# Designing a minibinder for a nitrogen regulatory protein

The target was a nitrogen regulatory protein from Chitinibacteraceae.

Target sequence: MVTHPMNIAELIKPETILLDLNVSTRNRLFEEIARKLEQQYGLNRDQIVKSLIAREELGSTALGLGMALPHARLKGLTEAKAVYVRTTLALPFDAPDGKPVSHVLALLVPERATEAHLQLLASVAQLFSDQDFRQRLRSCATPDAVYQLFQTSAQA

Starting binder sequence: SERERRIRRLEELLVRLHEIVKREGRVDAREAARRLGISVEEARRVRVIAYAFSPEELEELAEILRQ

This is the structural model for those sequences.
């Protein structure tokens, strides 16, 4: 069986891009992410928060350089969902480089999508390791600009 | 594609680093670079990315790549 990585560009939507979110803790960030996913997709907010916290307790999902990739499997989910957040102020995330995080891409994946979700995680981590991409992401002023950046960057 | 090849290479490096850490404990970027056959800068990046994965996720990735 041939498995290809999912493309994050297919998962990012303007409706789930949150810019200049004013939160001060990782758990409050997770609550806002869950609220958005509930609003857009009818997903269970409490289940999302619990799942993200449980994964984070196994070790921080911060990538360094101001970026984090919180993620979790969600029971009942049929396809992956993503939320991009940029916070007003960088918040503590226990990053391996000691830097606080202001750019977050949260990923919720189906329980049975082990191969697909790991490859997706790796692909996003590779994208975030690109300095030009990070600089452009910081400069985006609107959700549509973020959406367009992912469309052009993740497919190349 | 080139993107797909870069992602696959990252996955392979993550799994190889994971196996080293399982056997020997943490290694710094210079030792990781030597063991993985990559630059110190790339090893530093791979080490940072690896922290975003849980040990269980890295084991799952290792099983996938063995197939």
């Amino acid at each position: 069986m041939v498995t290809h990585p999912m493309n994050i560009a297919e998962l990012i939507k303007p409706e789930t891009i949150l810019l200049d979110l004013n939160v001060s803790t990782r758990n409050r960030l997770f609550e806002e992410i869950a609220r958005k996913l509930e609003q857009q997709y009818g997903l269970n907010r409490d289940q999302i928060v619990k799942s993200l916290i449980a994964r984070e307790e196994l070790g921080s999902t911060a990538l360094g350089l101001g970026m984090a990739l919180p993620h979790a499997r969600l029971k009942g989910l049929t396809e992956a969902k993503a939320v991009y957040v940029r916070t007003t102020l960088a918040l503590p995330f226990d990053a391996p480089d000691g830097k606080p995080v202001s750019h977050v891409l949260a990923l919720l994946v189906p329980e049975r999508a082990t191969e697909a979700h790991l490859q997706l995680l790796a692909s996003v981590a590779q994208l975030f390791s690109d300095q030009d991409f990070r600089q452009r992401l910081r400069s985006c002023a609107t959700p549509d600009a973020v959406y367009q950046l992912f469309q052009t960057s993740a497919q190349a | 594609s080139e993107r797909e090849r870069r992602i696959r290479r990252l996955e392979e490096l993550l799994v190889r680093l994971h196996e080293i850490v399982k056997r020997e404990g943490r290694v710094d970027a210079r030792e990781a670079a030597r063991r993985l056959g990559i630059s110190v800068e790339e090893a530093r990046r791979v080490r940072v990315i690896a922290y975003a994965f849980s040990p269980e996720e890295l084991e799952e990735l290792a099983e996938i790549l063995r197939q």

All structures and binding effects here were computed, and would need experiments to confirm them.

## Around the target's R55, H71 and L63

The first mutant was E57L, in the binder's helix 4. E57 formed a salt bridge with target R55, hydrogen-bonded to H71 and lay against L118. Predicted affinity fell sharply. The mutant could not be placed reliably on the target, probably because leucine can make neither polar interaction.

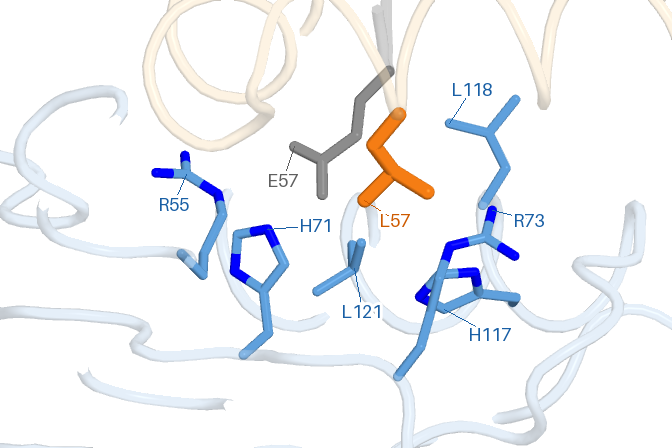
Binder edit E57L near target R55, H71 and L118, with the old side chain gray, the new one orange and target residues blue. In every panel, a dashed line is a polar contact in that particular model; a bond that most other predictions lack is treated as absent in the text.

R44E+V48I changed helix 3, where R44 had no lasting target contact and V48 rested on target L63. The pair was expected to help, and this mutant became the parent. E44 stayed free, I48 reached P96 as well as L63, and binder R45 gained hydrogen bonds to S129 and the L63 backbone. Fuller nonpolar packing is a plausible reason, but neither edit was tested alone.

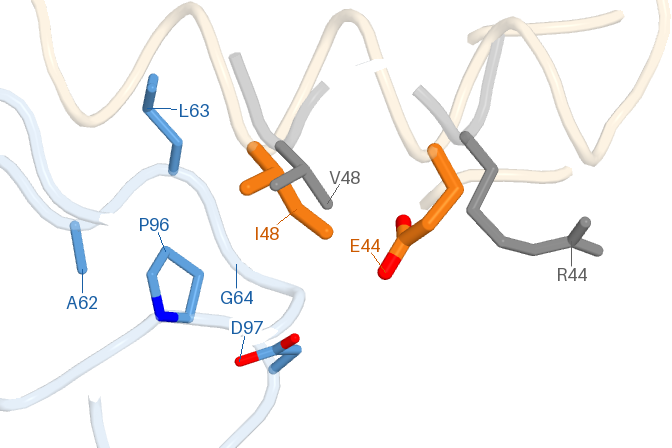
R44E+V48I with target L63 and P96.

E57M put a flexible, uncharged side chain in place of the glutamate paired with target R55 and H71. It was predicted to be very damaging. Methionine lay against H71, L118 and L121, but that packing apparently could not replace the salt bridge and hydrogen bond.

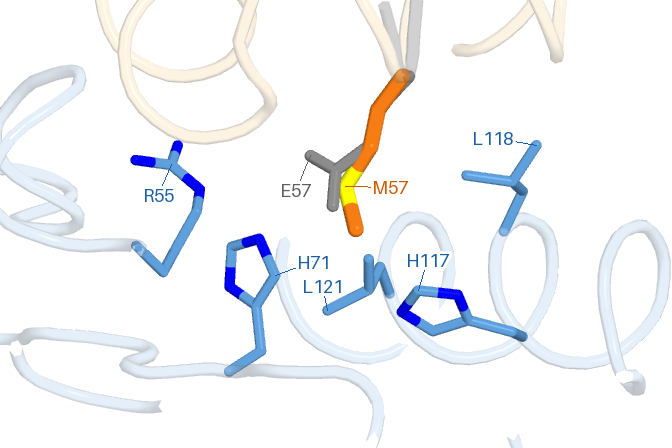
E57M among target R55, H71, L118 and L121.

## The target helix from E115 to S129

In I7V+F53W, helix 1 residue I7 had touched target A122 and S123, while loop residue F53 covered L118, L121 and A122. Predicted affinity hardly moved, and the parent stayed. V7 added Q126, and W53 kept the same partners as phenylalanine. The hydrophobic patch seemed to accept a larger ring, although opposing effects of the edits could have cancelled.

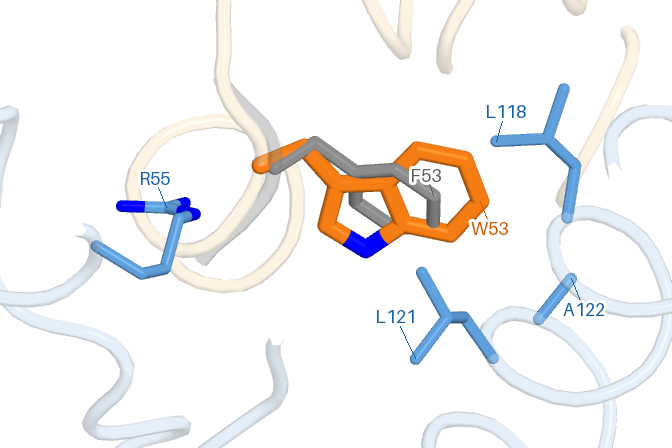
F53W over target L118, L121 and A122.

R45K shortened a helix 3 residue that hydrogen-bonded to target S129 and the L63 backbone. Predicted affinity rose, making this the new parent. Lysine lost both bonds and simply leaned on S129. In helix 1, however, binder R8 gained a salt bridge with E115, R6 bonded to the A156 backbone, and I7 shifted to Q119. The benefit may have come from that reseating.

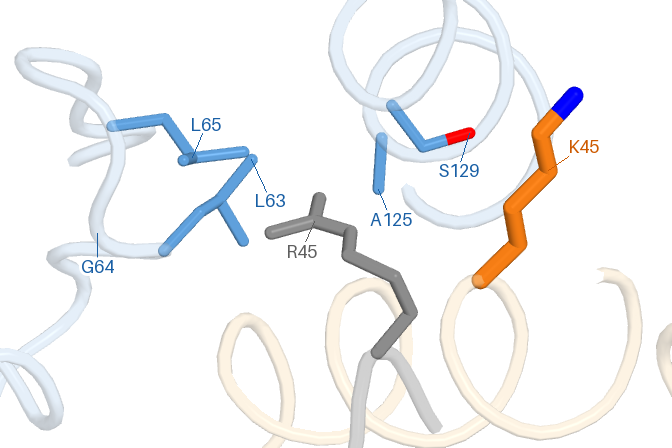
R45K near target L63 and S129.

Next came L10H+I49L. Binder L10 had rested on target A122 and Q126, and I49 on A125 and Q126. Together the edits were expected to hurt badly. H10 hydrogen-bonded to Q126, L49 touched only A122, and the helix 1 contacts gained with K45 disappeared. Either the polar ring or the differently branched leucine could have disturbed the fit.

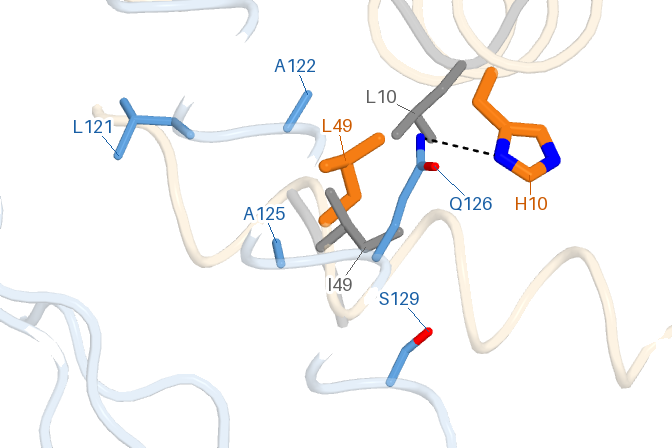
L10H+I49L facing target A122, A125 and Q126.

I7M altered a residue that now touched only target Q119. The edit was predicted to be advantageous and joined the parent. Methionine spanned Q119, A122 and S123, and its longer reach along the helix probably outweighed the loss of binder R6's hydrogen bond and L10's contact with A122.

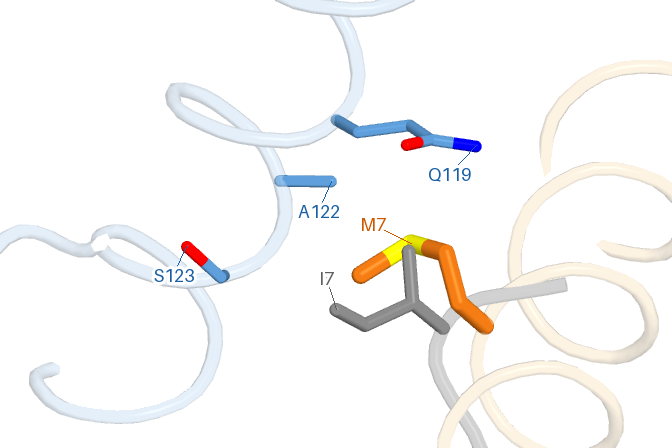
I7M alongside target Q119, A122 and S123.

I49V trimmed a methyl group from the side chain lying on target A122, A125 and Q126. This was predicted to be tolerated, without earning a place in the parent. Valine kept all those neighbours, suggesting that the smaller beta-branched residue was enough.

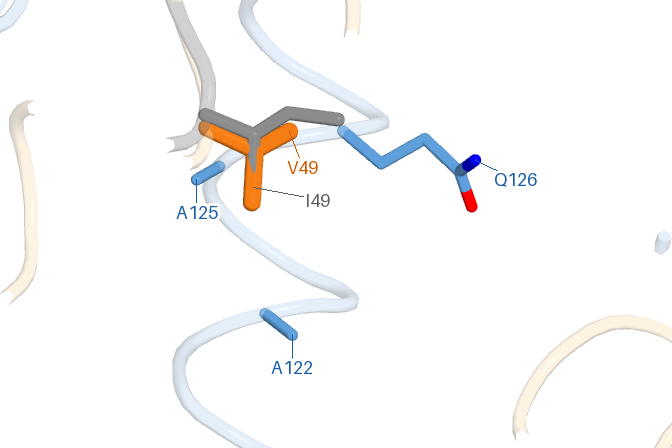
I49V against target A122, A125 and Q126.

## The patches at P96, S129, H71 and Q119

R26E reversed the charge of a binder loop residue that only grazed target P96. Predicted affinity was essentially unchanged, so R26 remained. Glutamate made no persistent contact, as might be expected so far out on the rim.

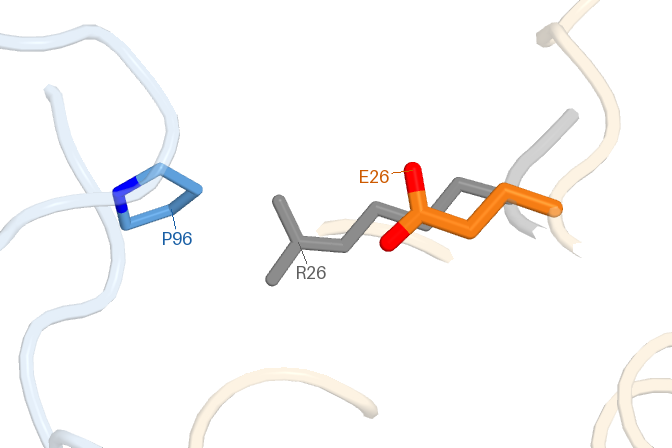
R26E near target P96.

L14V+K45R combined an edit in helix 1, where L14 just brushed target A122, with a return to arginine where K45 touched S129. Predicted affinity dropped steeply. V14 lost touch with the target, R45 lay on S129 without its former hydrogen bonds, and binder R8's salt bridge with E115 broke. This agreed with the earlier preference for lysine, but L14V may also have contributed.

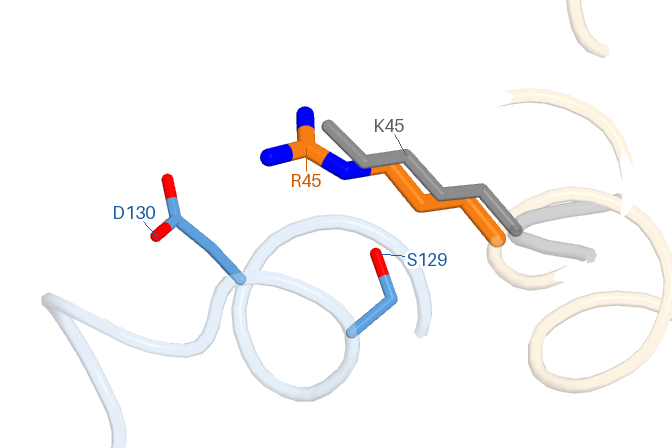
K45R beside target S129 and D130.

E57F placed an aromatic ring where glutamate engaged target R55, H71 and L118. The predicted damage was severe. No dependable binding arrangement emerged, and the likely cause was again the missing carboxylate, perhaps compounded by bulk.

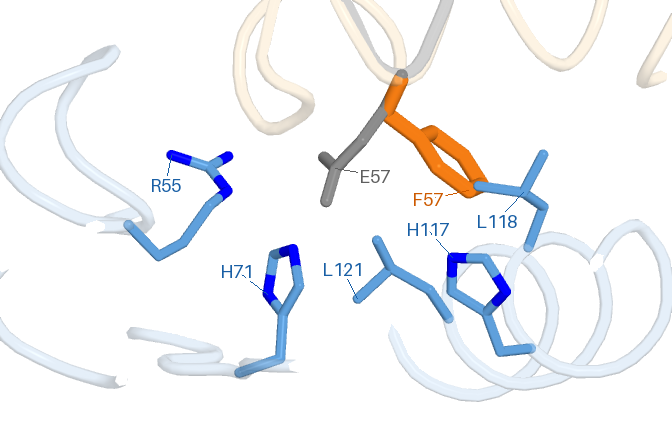
E57F laid onto the parent's pose, with target R55, H71 and L118.

E11H replaced a helix 1 glutamate that hydrogen-bonded to target Q119 but also sat close to the like charge of E115. The edit was expected to hurt a great deal. Histidine still touched Q119 without bonding to it, while binder M7 lost Q119 and R8 lost its salt bridge. The hydrogen bond apparently mattered more than any relief from repulsion.

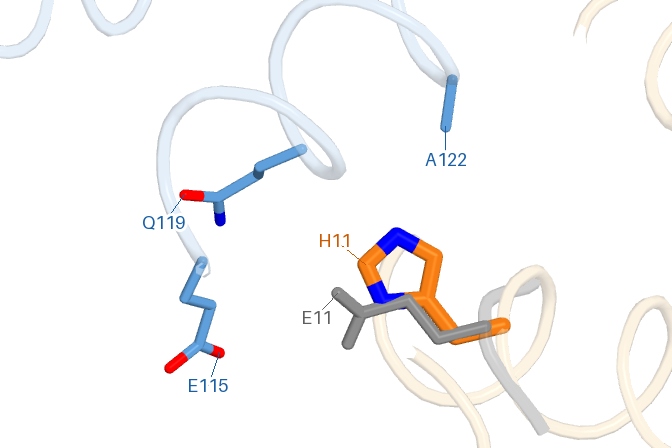
E11H near target E115 and Q119.

With Y51R, helix 3 gave up a ring that rested on target L63 and P96. Predicted affinity held level, and the parent kept tyrosine. Arginine preserved both contacts and added a hydrogen bond to the L63 backbone. Its long aliphatic stem probably stood in for the ring, while the bond brought no evident gain.

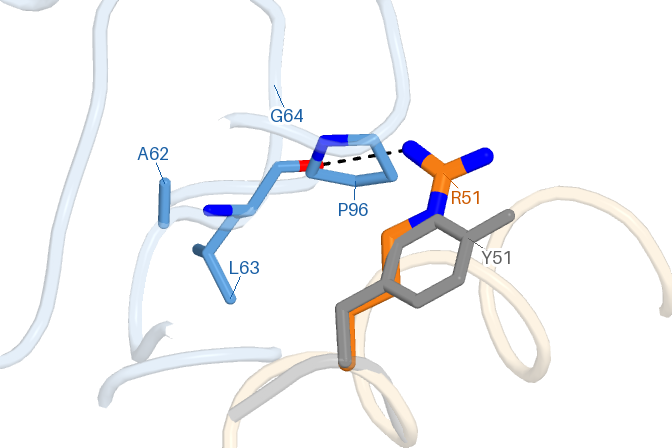
Y51R against target L63 and P96.

## The binder's helices 1 and 4

I64F enlarged a residue near the end of helix 4 that touched target E115. It was predicted to be tolerated but was not carried forward. Phenylalanine spread across T114, E115 and L118, and the contacts do not explain why this wider coverage added nothing.

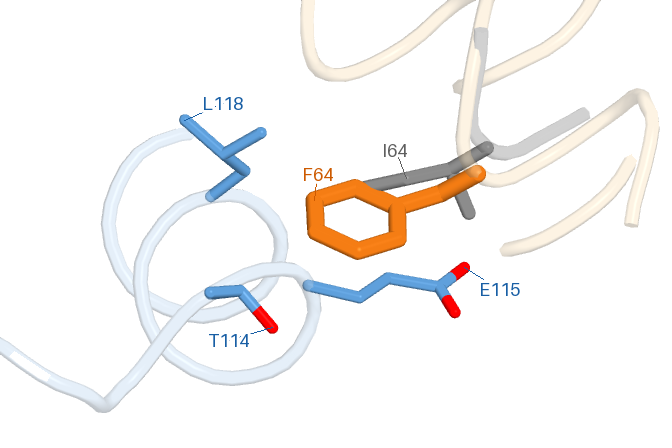
I64F with target T114, E115 and L118.

E4G removed a side chain near the start of helix 1 that had no regular partner on the target. The change was expected neither to help nor to hurt, and E4 stayed. Glycine made no contact either, and its tendency to loosen helices presumably mattered little so near the terminus.

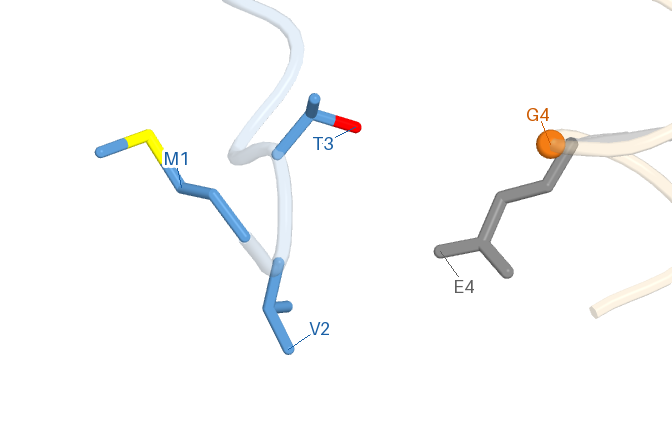
E4G near target M1, V2 and T3.

M7Q put a polar residue of similar length where methionine covered target Q119, A122 and S123. Predicted affinity fell. Glutamine hydrogen-bonded to the Q119 backbone but gave up the packing, and binder R8's salt bridge was lost too. Nonpolar contact seemed to suit this spot better.

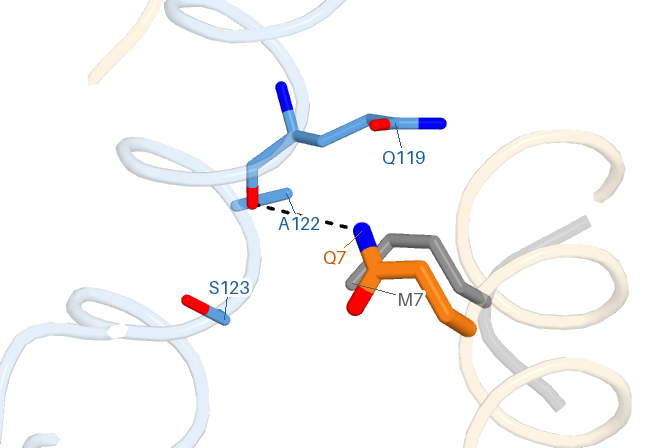
M7Q alongside target Q119, A122 and S123.

E57D kept the charge that faced target R55 and H71 while shortening the side chain by one carbon. It was predicted to be highly damaging. Aspartate touched only L118, and a new hydrogen bond from the binder's A52 backbone to H71 did not compensate. The carboxylate apparently needed glutamate's reach.

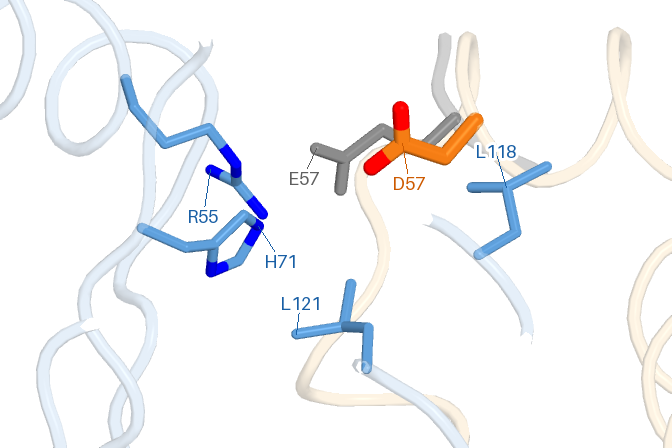
D57 and the original E57 among target R55, H71 and L118.

E56G stripped the side chain from the neighbouring glutamate, which only skimmed target L58. Predicted affinity stayed about the same, as did the parent. Glycine had no lasting contact, suggesting that this acid contributed little despite its place beside E57.

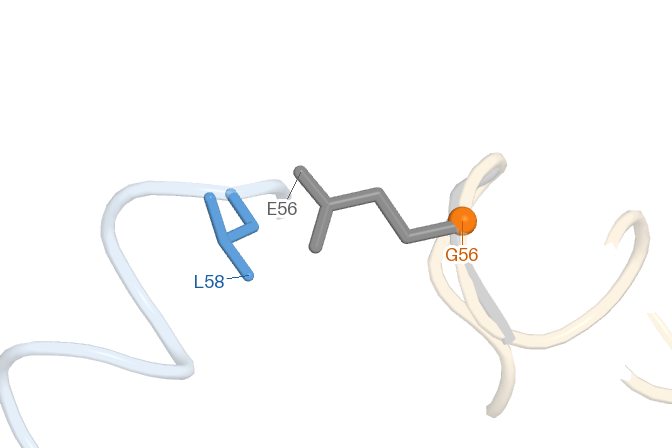
E56G near target L58.

## What the target wants from a binder

The best design carried I7M+R44E+R45K+V48I. Its predicted affinity was far above that of the starting binder, and its interface was modelled with confidence.

Final binder sequence: SERERRMRRLEELLVRLHEIVKREGRVDAREAARRLGISVEEAEKVRIIAYAFSPEELEELAEILRQ

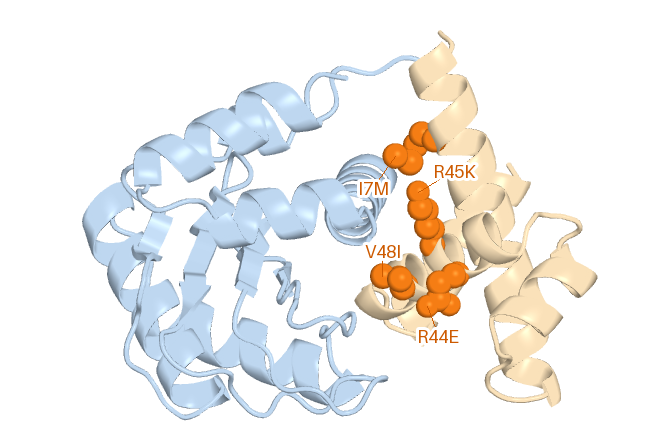
The final complex, with the target pale blue, the binder pale orange and side chains that differ from the start as orange spheres.

Above all, the predictions favored glutamate at binder position 57, with the charge and length to engage target R55 and H71. They also favored keeping E11 bonded to target Q119. Binder R8 and E60 added salt bridges to E115 and R73, though neither was edited, and the R8 bridge vanished in several mutants predicted to bind less well.

Along the target helix, the models preferred methionine at binder position 7 and lysine at 45. They accepted isoleucine or valine at 49 and an aromatic ring at 53, over the target's L118, L121 and A122. Binder I48, introduced together with E44, and tyrosine or arginine at 51 covered target L63. Binder positions 4, 26, 56 and 64 were indifferent to the edits tried.

The predictions argued against hydrophobic or shorter replacements for E57, histidine at 11, glutamine at 7, and the pairs L10H+I49L and L14V+K45R. They favored preserving the existing polar anchors and fitting nonpolar side chains around them, since a new hydrogen bond did not by itself raise predicted affinity.